# Side-chain swaps in a minibinder against lumazine synthase

How does a small protein hold on to a surface where a few hydrophobic side chains lie among charged groups and glycine-containing loops? It must cover the greasy patches without crowding the backbone or cutting charges off from water. That was the problem posed by this site on 6,7-dimethyl-8-ribityllumazine synthase from Actinomycetota, an enzyme of riboflavin biosynthesis.

Target sequence: MSGEGRPGLTVPDAAGLTVGIVAASWHAKITDQLVSRAVQACDDSGATATVVRVAGSMEIPVVAQALARRCDAVVGLGVVIRGDTAHFDYVCDAVTTGLTRVSLDEETPVGNGVLTCNTLEQAVDRSGVPGSKEDKGYESTIAALETALLLRDLR

Starting 68-residue minibinder: QEFDFYSRFEDASEEEVIEFIRRFFERAKEAGNSEELEYVKEYFKSLFSELGNDYLLEVLEEVYAEFQ

Predicted starting complex, target first:
């Protein structure tokens, strides 16, 4: 038995599905990495990605809603770093609640790849750069695609 | 809001930055190809350039050299 295989996510066969990716612009080097990983997940799955950029994370839910109406799945990507005030908590809550509402209202899976971290190091560690602990852009996209396939089968 | 009010890299000691960066290079090296090492180097170079911090860029080059 080979012990050299890399354990990883099971990549679904999502040929023919479309994914709308909406990404914030702040912390661009980290957010661009998240987008790259989300696009790679689509490529690996045979899905087609469309990428739209917005100014900040607060703009993600409304654009995600527009994408949800025309795509089989949507992924929201961004980076929110805690500052000195409670503003961080407000933004994180608004984005999470907004994306959840979009998914239910539009009956379209919305992957939440918006990193909400205390430090930039934590965000880099979730970005999917080789060596990072997590790969949130990839993982949230795979989860959205798997959910889209499940919903198709349930309908 | 998402505008960064605090950056760990700018407040961290040299040793903390070195250890953080080294961990990425170590993990990339374990994956077994020089392409991933170069990807990690270019990623941090781009990130630290965006921060405008020449010190972090110097630390990056020093740590990268350990893996050559």
């Amino acid at each position: 038995m080979s012990g050299e295989g890399r354990p990883g996510l099971t990549v679904p066969d999502a040929a023919g599905l479309t994914v709308g990716i909406v990404a914030a612009s702040w912390h661009a080097k980290i957010t661009d990495q998240l987008v790259s990983r989300a696009v790679q997940a689509c490529d690996d799955s045979g899905a087609t990605a469309t990428v739209v950029r917005v100014a900040g994370s607060m703009e993600i839910p409304v654009v995600a809603q527009a994408l949800a109406r025309r795509c089989d799945a949507v992924v929201g990507l961004g980076v929110v770093i805690r500052g000195d005030t409670a503003h961080f908590d407000y933004v994180c809550d608004a984005v999470t609640t907004g994306l959840t509402r979009v998914s239910l209202d539009e009956e379209t899976p919305v992957g939440n790849g918006v990193l909400t971290c205390n430090t930039l190091e934590q965000a880099v560690d979730r970005s999917g750069v080789p060596g990072s602990k997590e790969d949130k852009g990839y993982e949230s996209t795979i989860a959205a695609l798997e959910t889209a396939l499940l919903l198709r089968d349930l309908r | 809001q998402e505008f960064d009010f605090y950056s760990r890299f700018e407040d961290a000691s040299e040793e903390e930055v070195i250890e953080f960066i080294r961990r990425f290079f170590e993990r990339a090296k374990e994956a077994g190809n020089s392409e991933e090492l170069e990807y990690v180097k270019e990623y941090f170079k781009s990130l630290f350039s965006e921060l405008g911090n020449d010190y972090l860029l110097e630390v990056l080059e020093e740590v990268y050299a350990e893996f050559q």

Every structure and outcome here reflects a computed view of the interface, and none was measured in a laboratory. Each variant was made from the parent, meaning the best design up to that point. Residues belong to the binder unless marked as the target's.

1. The swap L47T replaced a leucine in helix 3 that rested against target K29. The variant ranked worse and was set aside. It could not be placed reliably on the target, perhaps because short, polar threonine offered less to the hydrocarbon stem of that lysine.

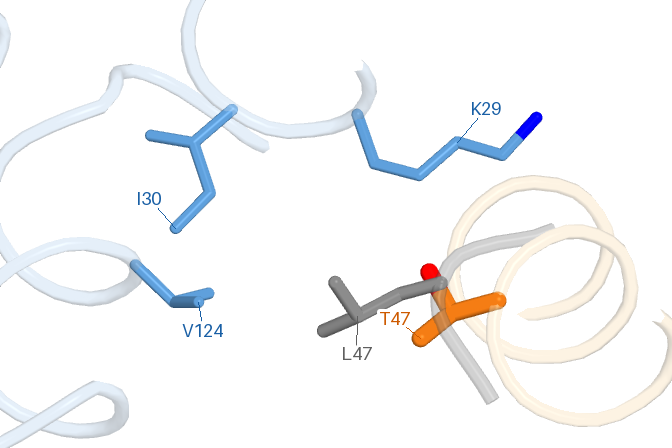
L47T is shown near target K29, I30 and V124, with the old side chain gray, the new one orange and target residues blue. Throughout, dashed lines are the polar contacts of just the one model drawn; some don't hold up in repeat predictions, and the text doesn't count them.

2. F3Q, R23Y and F24V came together. F3, in the N-terminal loop, touched target W26. In helix 2, R23 formed a salt bridge with target D125, and F24 covered target V124, D125, V129, G131 and S132. The predicted loss was large, so the parent stayed. No dependable pose emerged. Losing two phenyl rings and a charge pair may have been too costly, but no single swap could be blamed.

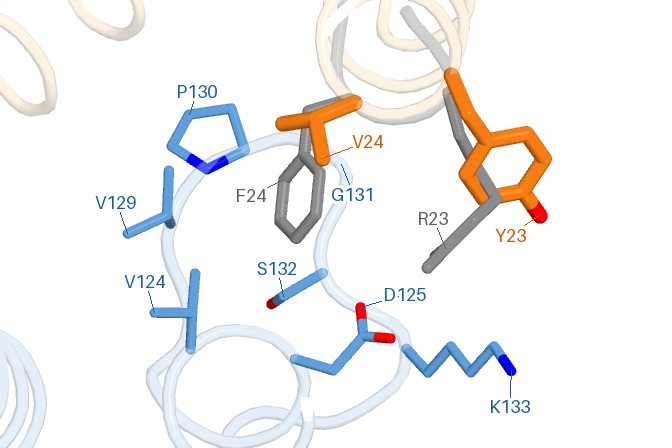
F24V and R23Y are laid onto the parent's pose near target V124, D125 and V129 through K133.

3. F24I changed that same broadly contacting phenylalanine, while Y43F removed the hydroxyl from a helix 3 ring lying against target K29, Q33, V124 and V129. The variant ranked far better and became the parent. I24 touched only target G131, whereas F43 kept the tyrosine's partners and added target I30. R27 took over the salt bridge to target D125 from R23. A less polar ring plausibly suited this hydrophobic patch, although either swap could have driven the gain.

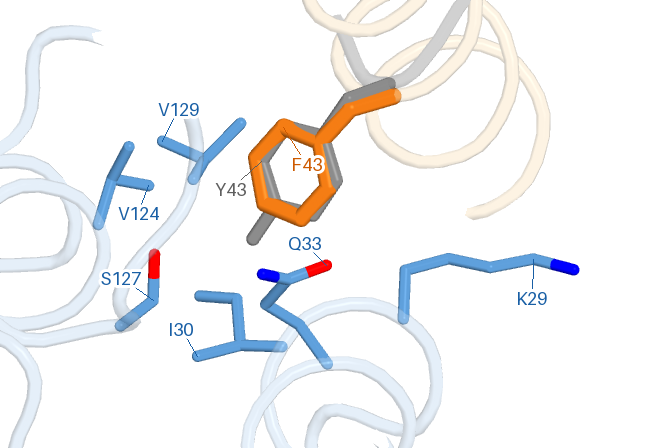
Y43F is shown among target K29, I30, Q33, V124, S127 and V129.

4. F20W, E30S and E50F were combined. In helix 2, F20 lay on target E121 and V124 and E30 had no stable partner, while E50 in helix 3 grazed target H27, A28 and K29. This was expected to be a much weaker binder and was dropped. The pose shifted, W20 added a hydrogen bond to target D125, and F50 and S46 engaged target K29. These added contacts did not explain the loss.

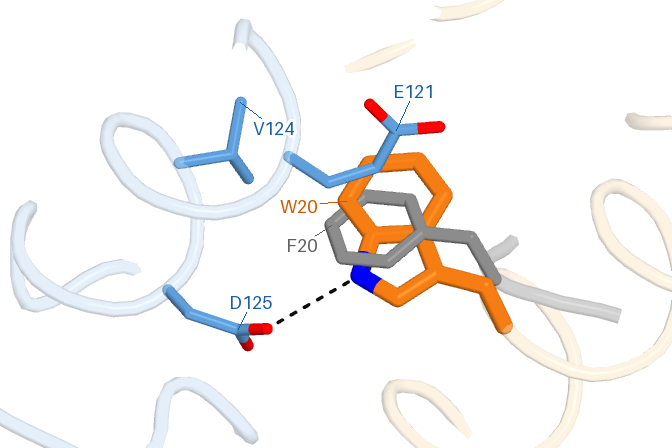
F20W is shown beside target E121, V124 and D125.

5. F3Y added a hydroxyl to a loop residue that had no lasting target contact in this parent. The ranking hardly moved, and F3 was retained. Tyrosine found no steady partner either, which probably explained the indifference.

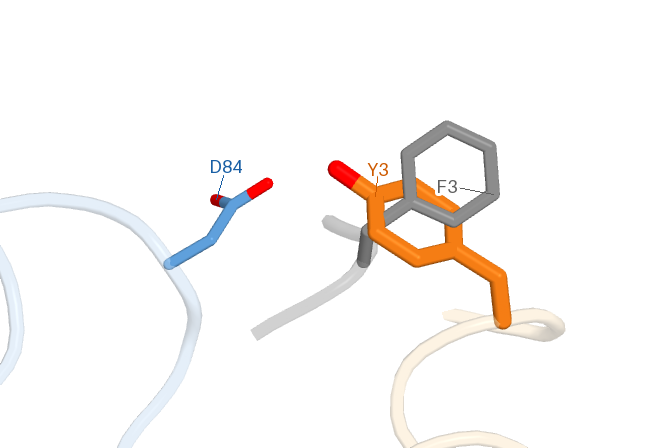
F3Y is shown near target D84, with the parent laid onto the new pose.

6. D4K reversed a charge resting on target G83 in the N-terminal loop, and R27H replaced the arginine that paired with target D125 and hydrogen-bonded to the backbone of target G131. Predicted binding was about the same, so neither swap was kept. K4 only brushed target G83 and D84, and H27 still touched target G131. R23 resumed the salt bridge to target D125, possibly compensating.

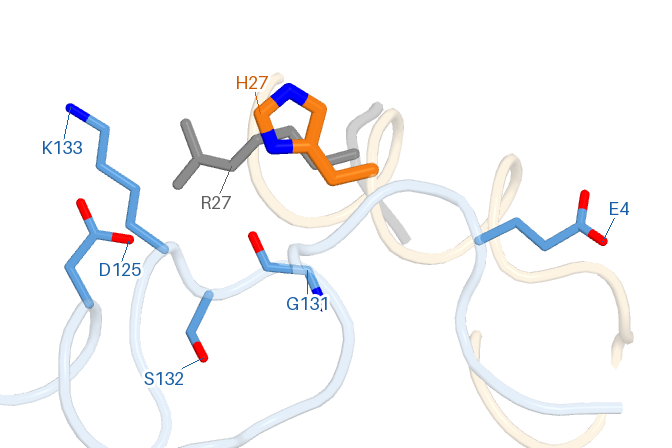
R27H is shown with target E4, D125, G131, S132 and K133.

7. V40Y put an aromatic ring in helix 3 where valine sat against target P130. The swap was predicted to diminish binding sharply, and valine stayed. The variant had no trustworthy pose. The likeliest reading was that tyrosine was too bulky for the space beside the rigid proline.

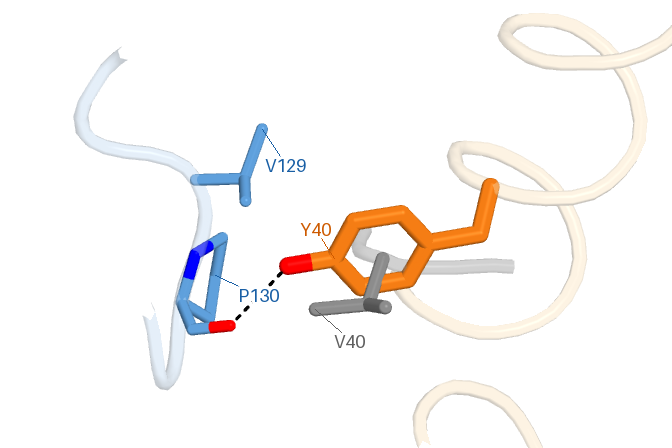
V40Y is shown next to target V129 and P130.

8. R27W and A31L placed large hydrophobic groups on helix 2, where R27 engaged target D125 and G131 and A31 had no regular contact. The pair ranked far lower and was discarded. The complex could not be modelled with confidence. Bulk from either swap may have crowded the loop around target G131.

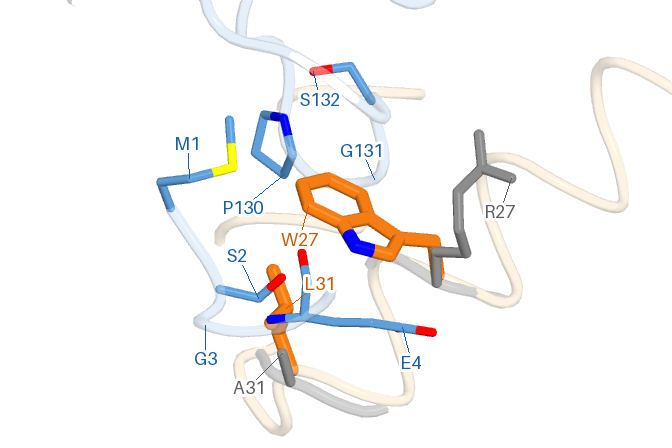
R27W and A31L are laid onto the parent's pose near target M1 through E4 and P130 through S132.

9. E50S shortened the glutamate that skimmed target H27, A28 and K29. It ranked level with the parent, which was kept. In a shifted pose, S50 leaned on target K29 and S46 hydrogen-bonded to that lysine. The glutamate's charge therefore seemed dispensable in this parent.

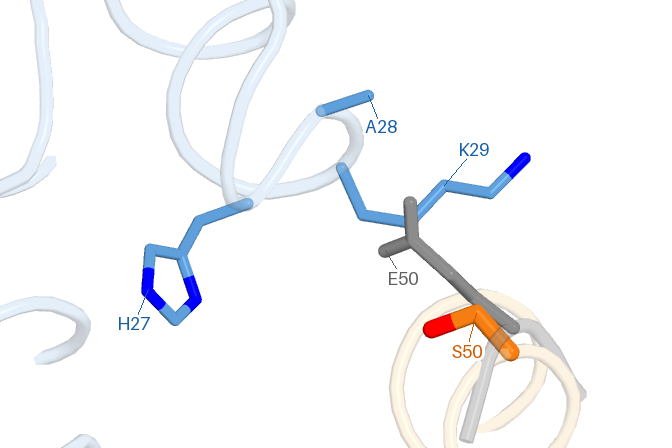
E50S is shown beside target H27, A28 and K29.

10. S7I, I24E and L51I altered one position in each helix. Of the old residues, only I24 had a steady partner, target G131. A large predicted loss followed, and the parent stood. No reliable pose was found. A carboxylate at position 24 might have been partly buried or repelled by target D125, but the other swaps could also have disturbed the binder's fold.

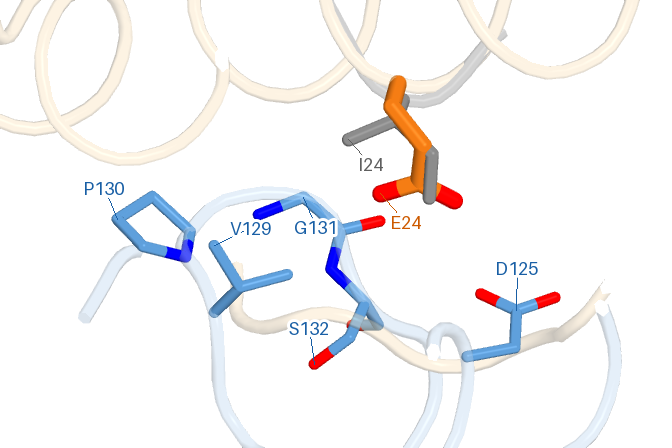
I24E is laid onto the parent's pose near target D125 and V129 through S132.

11. F5D, R27K and S46G came as a set. F5 in helix 1 lightly touched target H27, R27 held target D125 and G131, and S46 in helix 3 lay against target K29. Together they were predicted to boost binding, and all were carried forward. D5 had no stable contact, K27 stayed on target G131, and G46 scarcely reached target K29. Elsewhere, R23 regained its salt bridge to target D125, despite nearing the like charge of target K133, and E50 settled against target A28. The benefit may thus have been indirect, and it could not be assigned to one swap.

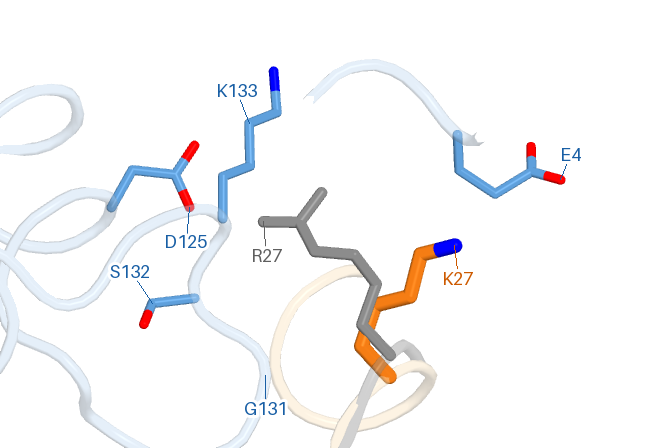
R27K is shown with target E4, D125, G131, S132 and K133.

12. F3Y and S7K changed a loop residue and a helix 1 residue, neither in sustained contact with the target. There was no clear predicted gain or loss, and the parent remained. Both new side chains also stayed unengaged, presumably facing solvent.

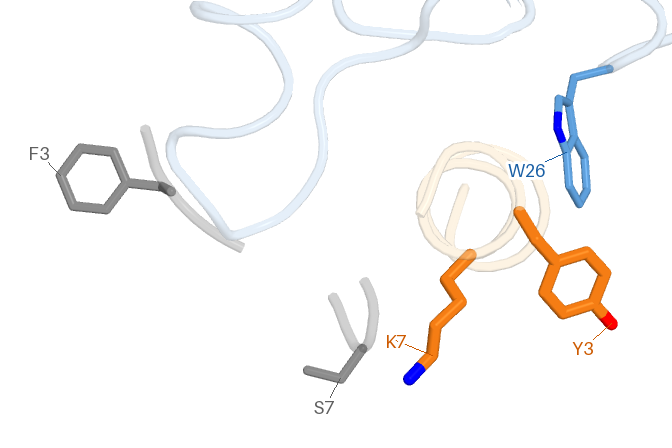
F3Y and S7K are shown with target W26, with the parent laid onto the new pose.

13. E50R reversed the charge of a glutamate that now touched target A28 and hydrogen-bonded to the backbone of target A28 and K29. The variant ranked lower and was not kept. R50 made only glancing contact with target A28. Arginine cannot accept hydrogen bonds from backbone amides, and its charge may have been unwelcome near target K29. That would fit the earlier tolerance of serine, a neutral acceptor.

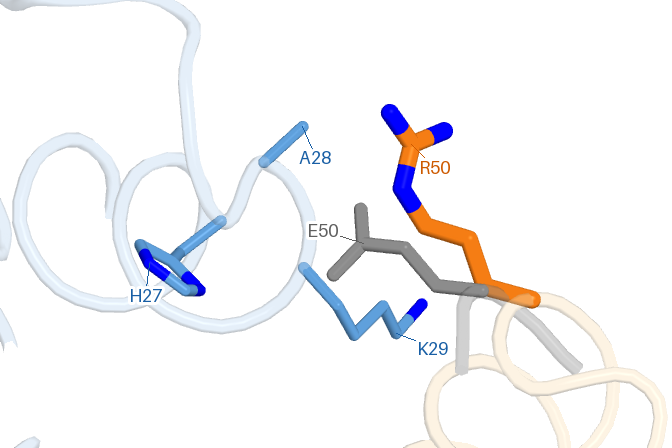
E50R is shown beside target H27, A28 and K29.

14. F3Y was tried alone on this parent, where F3 still lacked a steady partner. The ranking was essentially unchanged, so phenylalanine stayed. Y3 was equally detached, apparently leaving its hydroxyl nothing to bind.

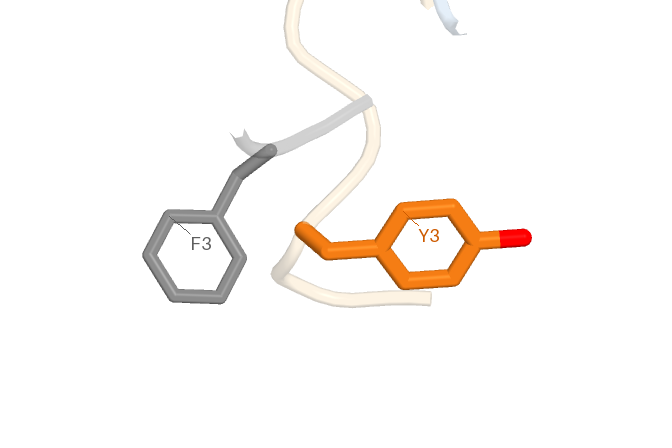
F3Y is shown with no target residue close enough to draw.

15. F44Y added a hydroxyl to a helix 3 ring resting on target V124. The variant was expected to be a stronger binder and became the parent. Y44 kept that contact, but the pose shifted. The backbone of Q1 now hydrogen-bonded to target D84, and E2 bonded to target H27, while F20 left target V124 and R23 lost its salt bridge. Since the hydroxyl made no hydrogen bond to the target, it probably acted by changing how the binder sat.

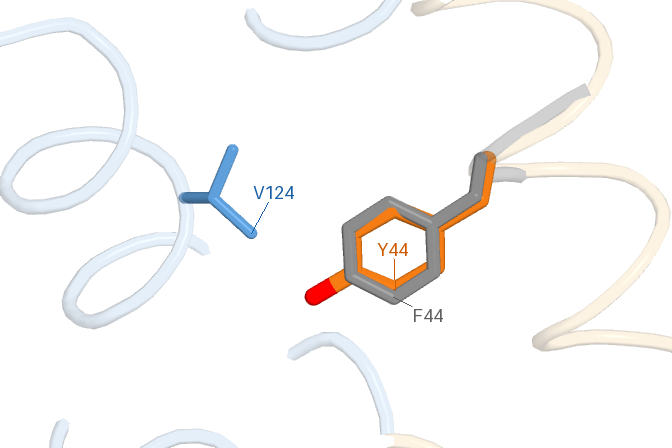
F44Y is shown against target V124.

16. L47I and E50H both altered helix 3. L47 lay on target K29 and I30, and E50 touched target A28 and K29, hydrogen-bonding to the latter's backbone. The variant ranked far worse and was abandoned. Its placement was uncertain. Isoleucine branches near the backbone, as threonine does, so both may have fitted poorly at position 47, though histidine could have contributed.

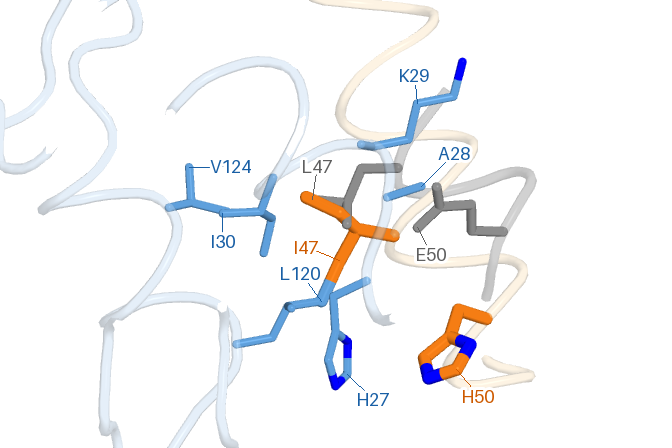
L47I and E50H are shown with target H27 through I30, L120 and V124.

17. F3Y was made in a new setting, since F3 now lay along target R82, G83 and D84, with a backbone-to-backbone hydrogen bond to target R82. Predicted binding held steady, and the parent was retained. Y3 preserved those contacts and added a hydrogen bond to the backbone of target G83, which may only have repaid the cost of displacing water.

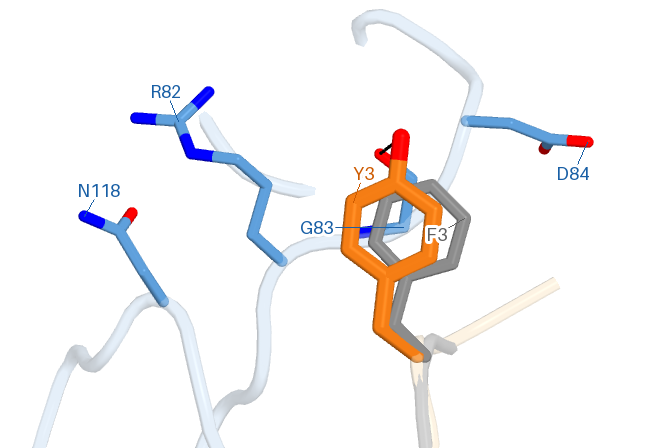
F3Y is shown beside target R82, G83, D84 and N118.

The best design overall was variant 15, which carried F5D, F24I, R27K, Y43F, F44Y and S46G. It ranked far better than the start, and its interface was predicted with confidence.

Final sequence: QEFDDYSRFEDASEEEVIEFIRRIFEKAKEAGNSEELEYVKEFYKGLFSELGNDYLLEVLEEVYAEFQ

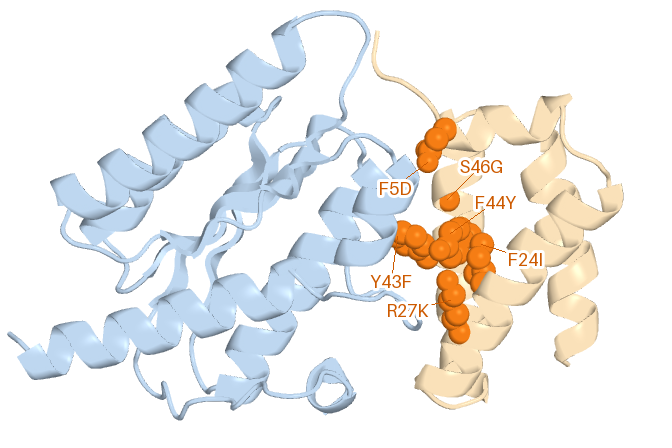
The whole final complex is shown with the target pale blue, the binder pale orange and the side chains that differ from the start as orange spheres.

The predictions favored a closely fitted, largely hydrophobic face on helix 3. At its center, F43 covered target K29, I30, Q33, V124 and V129, and Y39 hydrogen-bonded to target Q33. Single swaps supported compact valine at position 40 against target P130, tyrosine at 44 against target V124, and leucine at 47 against target K29 and I30. Position 50 appeared to suit a hydrogen-bond acceptor near the backbone of target K29.

Around this face, the modelled N-terminus made backbone hydrogen bonds to target R82 and D84, D5 hydrogen-bonded to target T119 and the backbone of target L120 and E121, and R8 paired with target E121. Position 3 accepted phenylalanine or tyrosine equally. On helix 2, isoleucine at 24 and lysine at 27 were favored only as parts of combined swaps.

The predictions argued most directly against a bulky ring at 40, threonine at 47 and arginine at 50. Tryptophan at 20 or 27, valine or glutamate at 24, and isoleucine at 47 also called for caution, although each was tested only alongside other swaps. Overall, they appeared to favor side chains of fitting size and shape over extra hydrogen bonds or any particular salt bridge.